A phenylalanine near the end of a helix sits at the center of this site on a helix-turn-helix transcriptional regulator from Lacticaseibacillus. The binder is an antibody Fv, numbered sequentially along each chain. All structures and binding effects described here are computed, and none has been measured.

Target: MVRDEVISLRENAGFTQAQLGEQLGISAVHVRKIEKGTRNPSKDLTERYVIFFGLPADEIFPDIYEKLIDTKRITSKHNPDQREEAVK

Starting design: VH: EVQLVQSGAEVKKPGASVKVSCKASGYSSTGPQIHWVRQAPGQGLEWIGYINTVYLFATYRRKFQGRVTMTADTSTSTVYMELSSLRSEDTAVYYCARVNYERRSDSLEYWGQGTLVTVSS VL: DVQVTQSPSSLSASVGDRVTITCRSSQSVTRYYGRNTLSWYLHKPGKAPQLLIYEASTRASGVPDRFSGSGSGTDFTLTISSLQPEDFATYYCQQSLLGRYTFGQGTKVEIK

Predicted complex (target, then binder):
Amino acid sequence: MVRDEVISLRENAGFTQAQLGEQLGISAVHVRKIEKGTRNPSKDLTERYVIFFGLPADEIFPDIYEKLIDTKRITSKHNPDQREEAVK
Amino acid sequence: EVQLVQSGAEVKKPGASVKVSCKASGYSSTGPQIHWVRQAPGQGLEWIGYINTVYLFATYRRKFQGRVTMTADTSTSTVYMELSSLRSEDTAVYYCARVNYERRSDSLEYWGQGTLVTVSS
Amino acid sequence: DVQVTQSPSSLSASVGDRVTITCRSSQSVTRYYGRNTLSWYLHKPGKAPQLLIYEASTRASGVPDRFSGSGSGTDFTLTISSLQPEDFATYYCQQSLLGRYTFGQGTKVEIK
Repeated sequence: MVRDEVISLRENAGFTQAQLGEQLGISAVHVRKIEKGTRNPSKDLTERYVIFFGLPADEIFPDIYEKLIDTKRITSKHNPDQREEAVK
Repeated sequence: EVQLVQSGAEVKKPGASVKVSCKASGYSSTGPQIHWVRQAPGQGLEWIGYINTVYLFATYRRKFQGRVTMTADTSTSTVYMELSSLRSEDTAVYYCARVNYERRSDSLEYWGQGTLVTVSS
Repeated sequence: DVQVTQSPSSLSASVGDRVTITCRSSQSVTRYYGRNTLSWYLHKPGKAPQLLIYEASTRASGVPDRFSGSGSGTDFTLTISSLQPEDFATYYCQQSLLGRYTFGQGTKVEIK
């Protein structure tokens, strides 16, 4: 699944895939595979992306953290008062 | 806790350059970005760009590309914005600002006091 | 870049009035998880801007509860439920979608 958000972030910062790879210590091919969604960044590489773009991981890689947020939402369903107050 | 202290007012002639400093102090060193925003007399707030103080690169609003340069001195926790080829319409109060990274916010929560730059013949 | 437009450009009101300011963006500023990349600021002459509302509806620390924000997508509202003398200021909305920032033109609130 193509990761349009991180592509837009890189382009808005004015970097090619090769230039971003140089900054993050990875190859241009590695950047391209991450952006195409055929490879996920490691924990350490994710932290480098977070510092580079100044945004948390769930803003840079929403597809990866969607699963974590869905798990947290399932857990949050055991606290219904907060959800129902938000509806009011 | 977080403080951004800017350099003092400047008076410049058209065609000159100005360099404004912004020193960060206090807790909250986790966010890499320092933003610059200005307000000309009778005008609204205008975003200029930001510098990433870890990777030492800057992103500028297109209007300012080619005239603005942002740099950082990490040893003094200070960033600089230099605007060249000054014109009278560059007269403004210039602010540095920072997000609250711990809250995972991209809103400009911490602001410097502002630096008046006057460009007059 | 995403354009944001405020309405009205100015207004006059009395202490105690309800004030409503709107902000419309040229495209949705709502992120994948429903996070709204829209903030509201108060700005008085001679002072730095002050963050009031972030993520469309969350009050920043120390902001009185008479200030509230709402909206999503392209349409957002700042409400001051009972205007106080210290609320005379210019208010700005600001979008921050994907690392690029745009301010609205501002709304000047004058106290009669």

The first design is heavy-chain T59R + R104L. T59 in CDR-H2 grazes target N12 and A13, and R104 in CDR-H3 rests on target P56. The pair is expected to reduce affinity. R59 meets A13 and L104 keeps P56, but the pose shifts and light-chain R31 loses its hydrogen bond to the target E59 backbone, which may explain the cost.

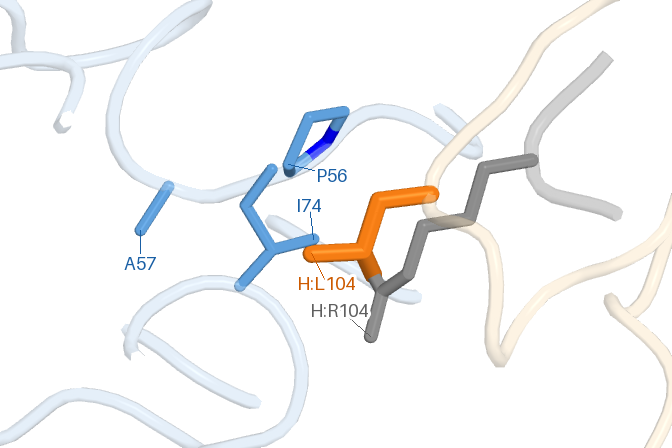
Heavy-chain R104L, with the old side chain gray, the new one orange, and target P56, A57 and I74 blue. Here and below, any dashes link polar atoms that lie close in one sampled model; the text counts only contacts that most of the models share.

Heavy-chain Y55S + light-chain R100N replaces a CDR-H2 tyrosine lying against target Q23, L24, I51 and the central F52, and a CDR-L3 arginine hydrogen-bonded to the target N12 backbone. This design is predicted to bind much more weakly. No reliable pose emerges; serine may be too small and polar for that largely hydrophobic patch.

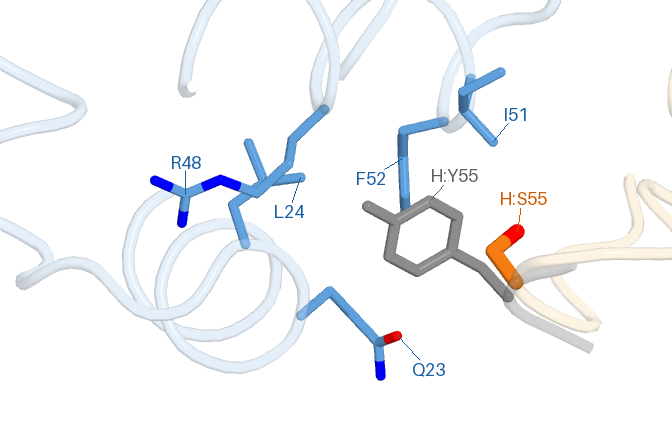
Heavy-chain Y55S laid onto the parent's pose, beside target Q23, L24, I51 and F52.

Heavy-chain Y101D removes a CDR-H3 ring that touches target V50. It is predicted to be neutral and is not kept. The aspartate makes no lasting contact, so the V50 contact probably contributes little.

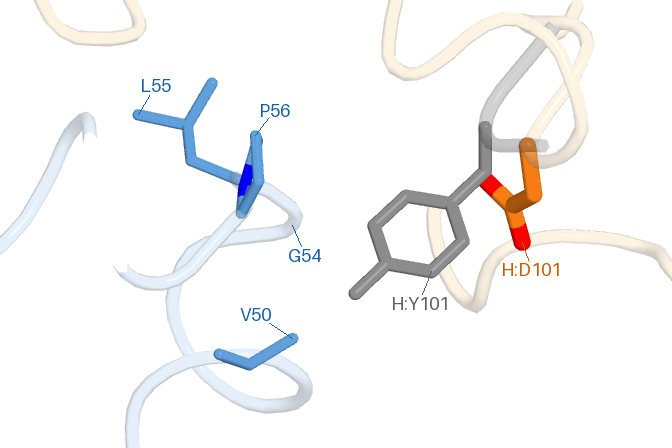
Heavy-chain Y101D near target V50, G54, L55 and P56.

Heavy-chain Y55H + light-chain R100N again changes the residues facing the target's F52 patch and N12. The result is a far poorer predicted binder, with no dependable pose. A smaller, more polar ring may not substitute for tyrosine, though R100N could share the blame.

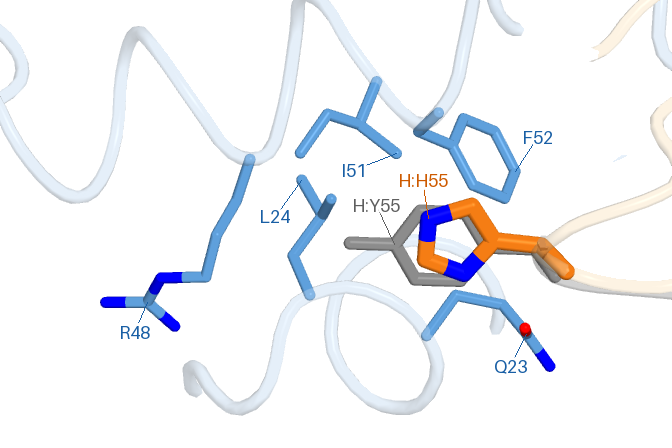
Heavy-chain Y55H with target Q23, L24, I51 and F52.

Light-chain Y32K changes a CDR-L1 tyrosine that leans on target P62 and E66 and hydrogen-bonds to the latter. It is expected to enhance affinity greatly, and this design becomes the parent. The lysine only brushes target E5 and P62, so direct contacts do not explain the gain. Its positive charge plausibly suits this acidic region.

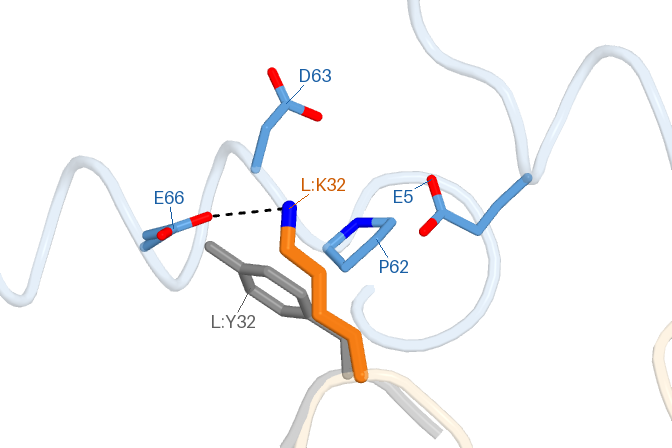
Light-chain Y32K among target E5, P62, D63 and E66.

Heavy-chain Y101D + E109A alters CDR-H3, where Y101 now just grazes target G54 and E109 has no steady contact. The pair is predicted to be beneficial and is carried forward. Neither new residue engages the target, so the effect is presumably indirect. Y101D was neutral on the earlier parent, which hints at E109A or the combination.

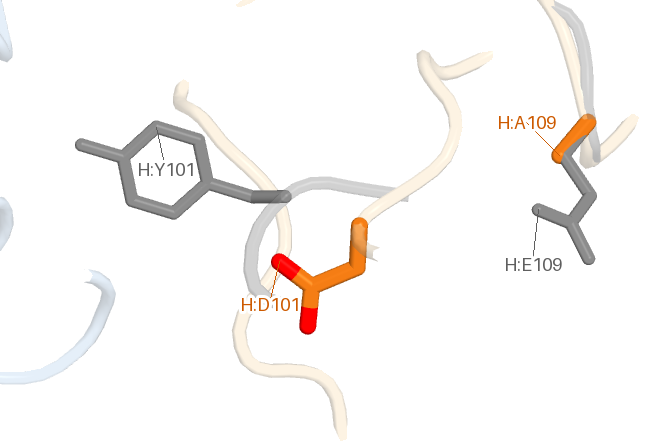
Heavy-chain Y101D + E109A, with the old binder laid onto the new pose and no target residue near enough to draw.

Heavy-chain R104M + light-chain R100N replaces the arginines touching target P56 and N12, respectively. Predicted affinity is about unchanged, and the parent stays. Methionine spreads over target V50, G54, L55 and P56, while asparagine hardly reaches N12. A gain may offset a loss, or both may be tolerated, which would point to heavy-chain Y55 in the earlier R100N designs.

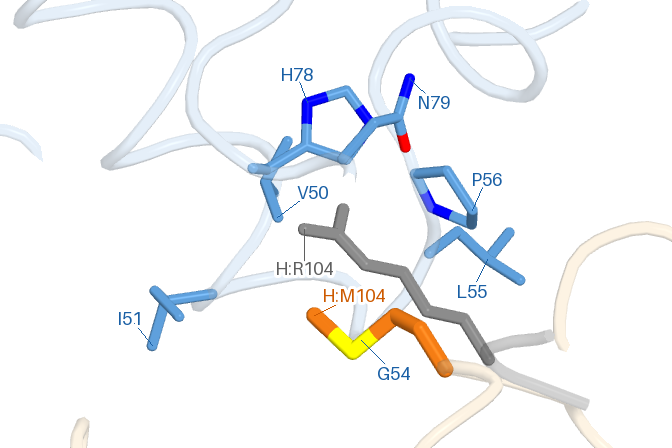
Heavy-chain R104M with target V50, G54, L55 and P56.

Heavy-chain P32N + Y55W changes a CDR-H1 proline resting on target I51 and the tyrosine over the F52 patch. The pair is predicted to be strongly deleterious. N32 hydrogen-bonds to the I51 backbone, and W55 keeps target Q23, L24 and F52, but neither packs against I51. Losing that nonpolar cover is a plausible cause.

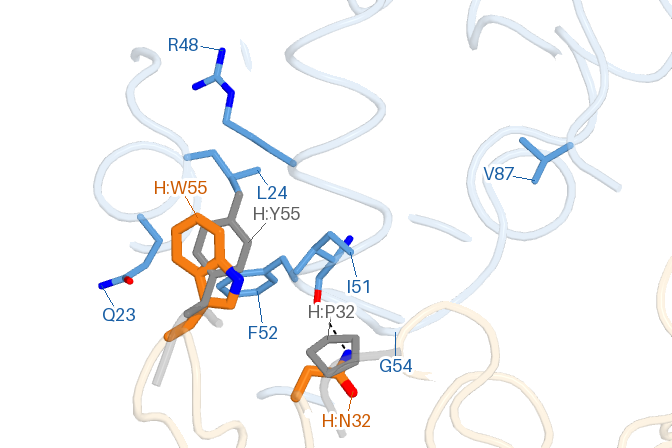
Heavy-chain P32N + Y55W around target Q23, L24, I51 and F52.

Heavy-chain F57I replaces a CDR-H2 ring that sits against target F15 and F52. The design is predicted to bind more weakly. Isoleucine keeps both contacts and adds target Q23, and heavy-chain Y55 gains a hydrogen bond to the target R48 backbone. However, heavy-chain T59 loses its bond to the target A13 backbone, which may matter more.

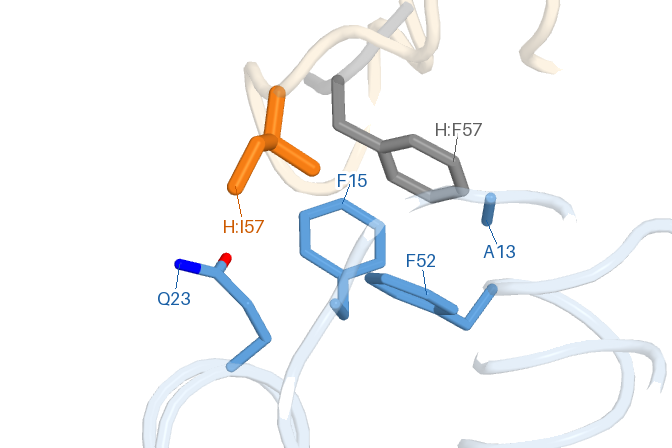
Heavy-chain F57I beside target A13, F15, Q23 and F52.

Heavy-chain F57V puts a smaller branched residue against the same two target phenylalanines. It is predicted to be neutral and is not adopted. Valine makes the same contacts as isoleucine without costing the T59 bond, so an aromatic ring seems dispensable here.

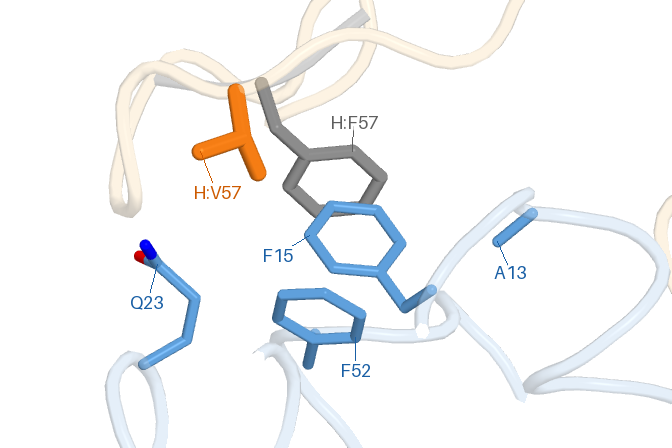
Heavy-chain F57V beside target A13, F15, Q23 and F52.

Heavy-chain F57L + light-chain R100G changes that ring together with the arginine lying on target N12. This is a poorer predicted binder. Leucine touches the same target residues as valine, while glycine all but loses N12. That loss, a looser CDR-L3 or leucine's shape could be responsible.

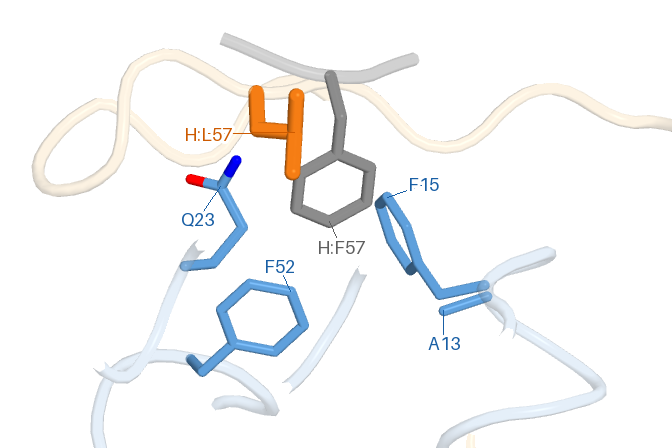
Heavy-chain F57L beside target A13, F15, Q23 and F52.

Heavy-chain Y55Q + light-chain R31G replaces the tyrosine on the F52 patch and a CDR-L1 arginine that holds target E59 by a salt bridge and a backbone hydrogen bond. It is expected to reduce affinity sharply. The complex cannot be modelled with confidence, perhaps because hydrophobic and charged anchors go at once.

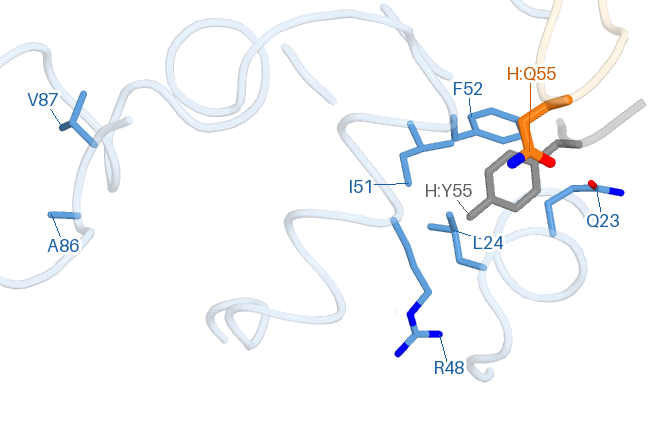
Heavy-chain Y55Q with target Q23, L24, I51 and F52.

In heavy-chain R103G + light-chain Y33S, the CDR-H3 arginine has no stable contact, whereas the CDR-L1 tyrosine covers target P62, E66 and I69 and hydrogen-bonds to the P62 backbone. The design is predicted to bind more tightly and becomes the parent. S33 hydrogen-bonds to target E59, and light-chain R31 and K32 gain salt bridges to target E5 and D4, respectively. The smaller residue may let CDR-L1 settle against these acids, although R103G could also contribute.

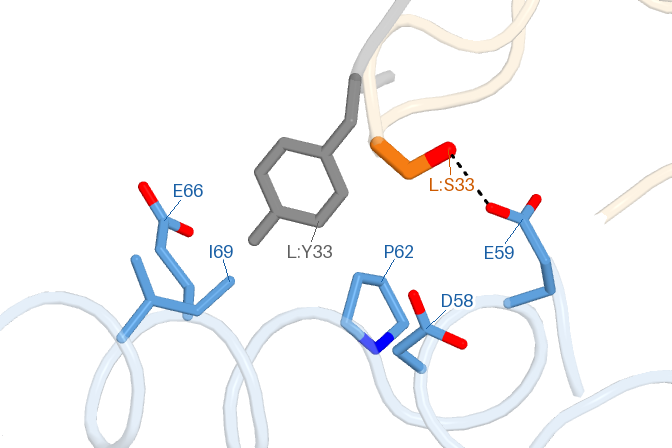
Light-chain Y33S with target D58, E59, P62, E66 and I69.

Heavy-chain Y55V + light-chain K32N changes the tyrosine on the F52 patch and the lysine that now pairs with target D4 and contacts E5. The combination is predicted to be deleterious. Valine reaches only F52, asparagine keeps E5 but has no salt bridge to D4, and the pose shifts. Reduced packing and lost charge are both plausible causes.

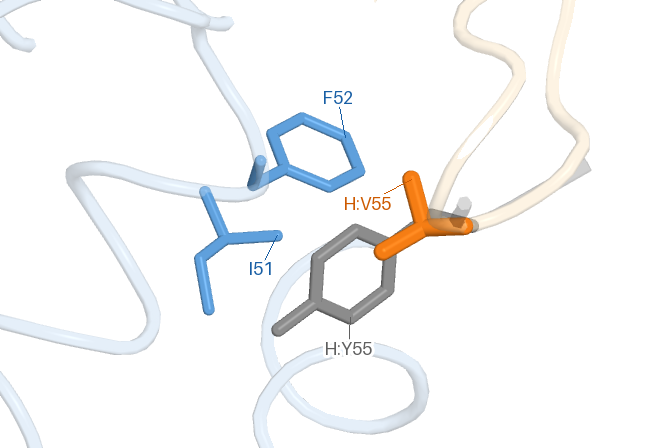
Heavy-chain Y55V near target I51 and F52, with the old binder laid onto the new pose.

Heavy-chain Q33N + light-chain L98N alters a CDR-H1 glutamine hydrogen-bonded to the target F53 backbone and a CDR-L3 leucine nestled against target E5, S8 and L9. The design is predicted to bind more weakly. N33 only skims target F53 and G54, N98 touches just target N12, and light-chain R31 loses E5. Asparagine seems too short for the first position and too polar for the second, though neither mutation is tried alone.

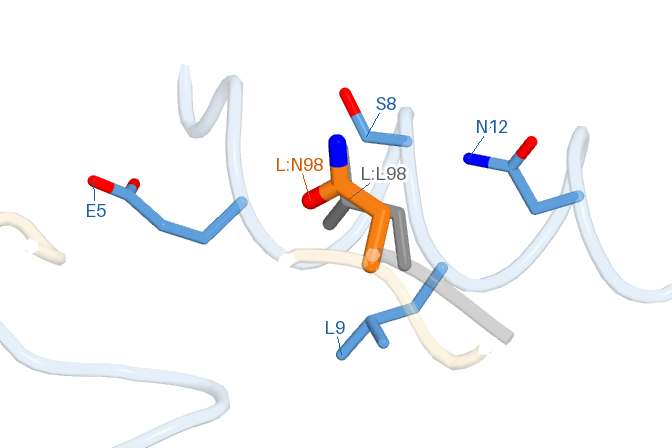
Light-chain L98N with target E5, S8, L9 and N12.

Heavy-chain T30I + Q33Y changes a CDR-H1 threonine with no steady contact and the same glutamine at target F53. It is expected to reduce affinity. I30 stays off the target, while Y33 hydrogen-bonds to the backbone of target F52 and F53 and lies against F53 and G54. These added contacts do not explain the loss.

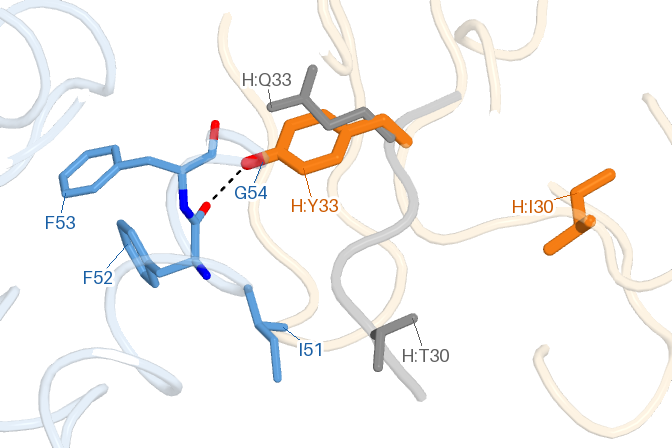
Heavy-chain T30I + Q33Y near target I51, F52, F53 and G54.

The best design carries heavy-chain Y101D + R103G + E109A and light-chain Y32K + Y33S. It is a far better predicted binder than the starting design, and its interface is modelled with confidence.

Final design: VH: EVQLVQSGAEVKKPGASVKVSCKASGYSSTGPQIHWVRQAPGQGLEWIGYINTVYLFATYRRKFQGRVTMTADTSTSTVYMELSSLRSEDTAVYYCARVNDEGRSDSLAYWGQGTLVTVSS VL: DVQVTQSPSSLSASVGDRVTITCRSSQSVTRKSGRNTLSWYLHKPGKAPQLLIYEASTRASGVPDRFSGSGSGTDFTLTISSLQPEDFATYYCQQSLLGRYTFGQGTKVEIK

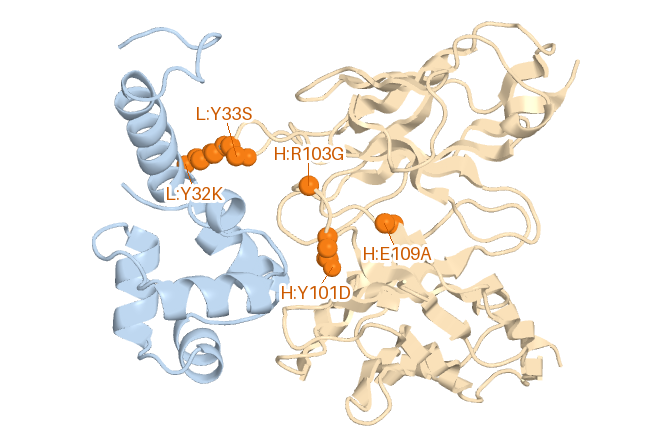
The final complex, with the target pale blue, the binder pale orange and the mutated side chains as orange spheres.

The predictions favor a binder that serves two surfaces. On the hydrophobic one around target I51 and F52, they favor tyrosine at heavy-chain 55, flanked by V54 and by phenylalanine or valine at 57. Every design replacing Y55 fares worse, although each carries a second mutation. Heavy-chain Q33, N52 and T59 edge this patch with hydrogen bonds to the target backbone, and light-chain L98 supplies nonpolar packing on the nearby helix.

On the acidic surface of target D4, E5 and E59, they favor a positive CDR-L1, with light-chain R31, K32 and R35 and a small polar residue at 33. The CDR-H3 positions with little target contact leave room for change. Best avoided are uncovering target I51, disturbing the backbone hydrogen bonds, removing positive charge from CDR-L1, and assuming that more contacts mean tighter predicted binding.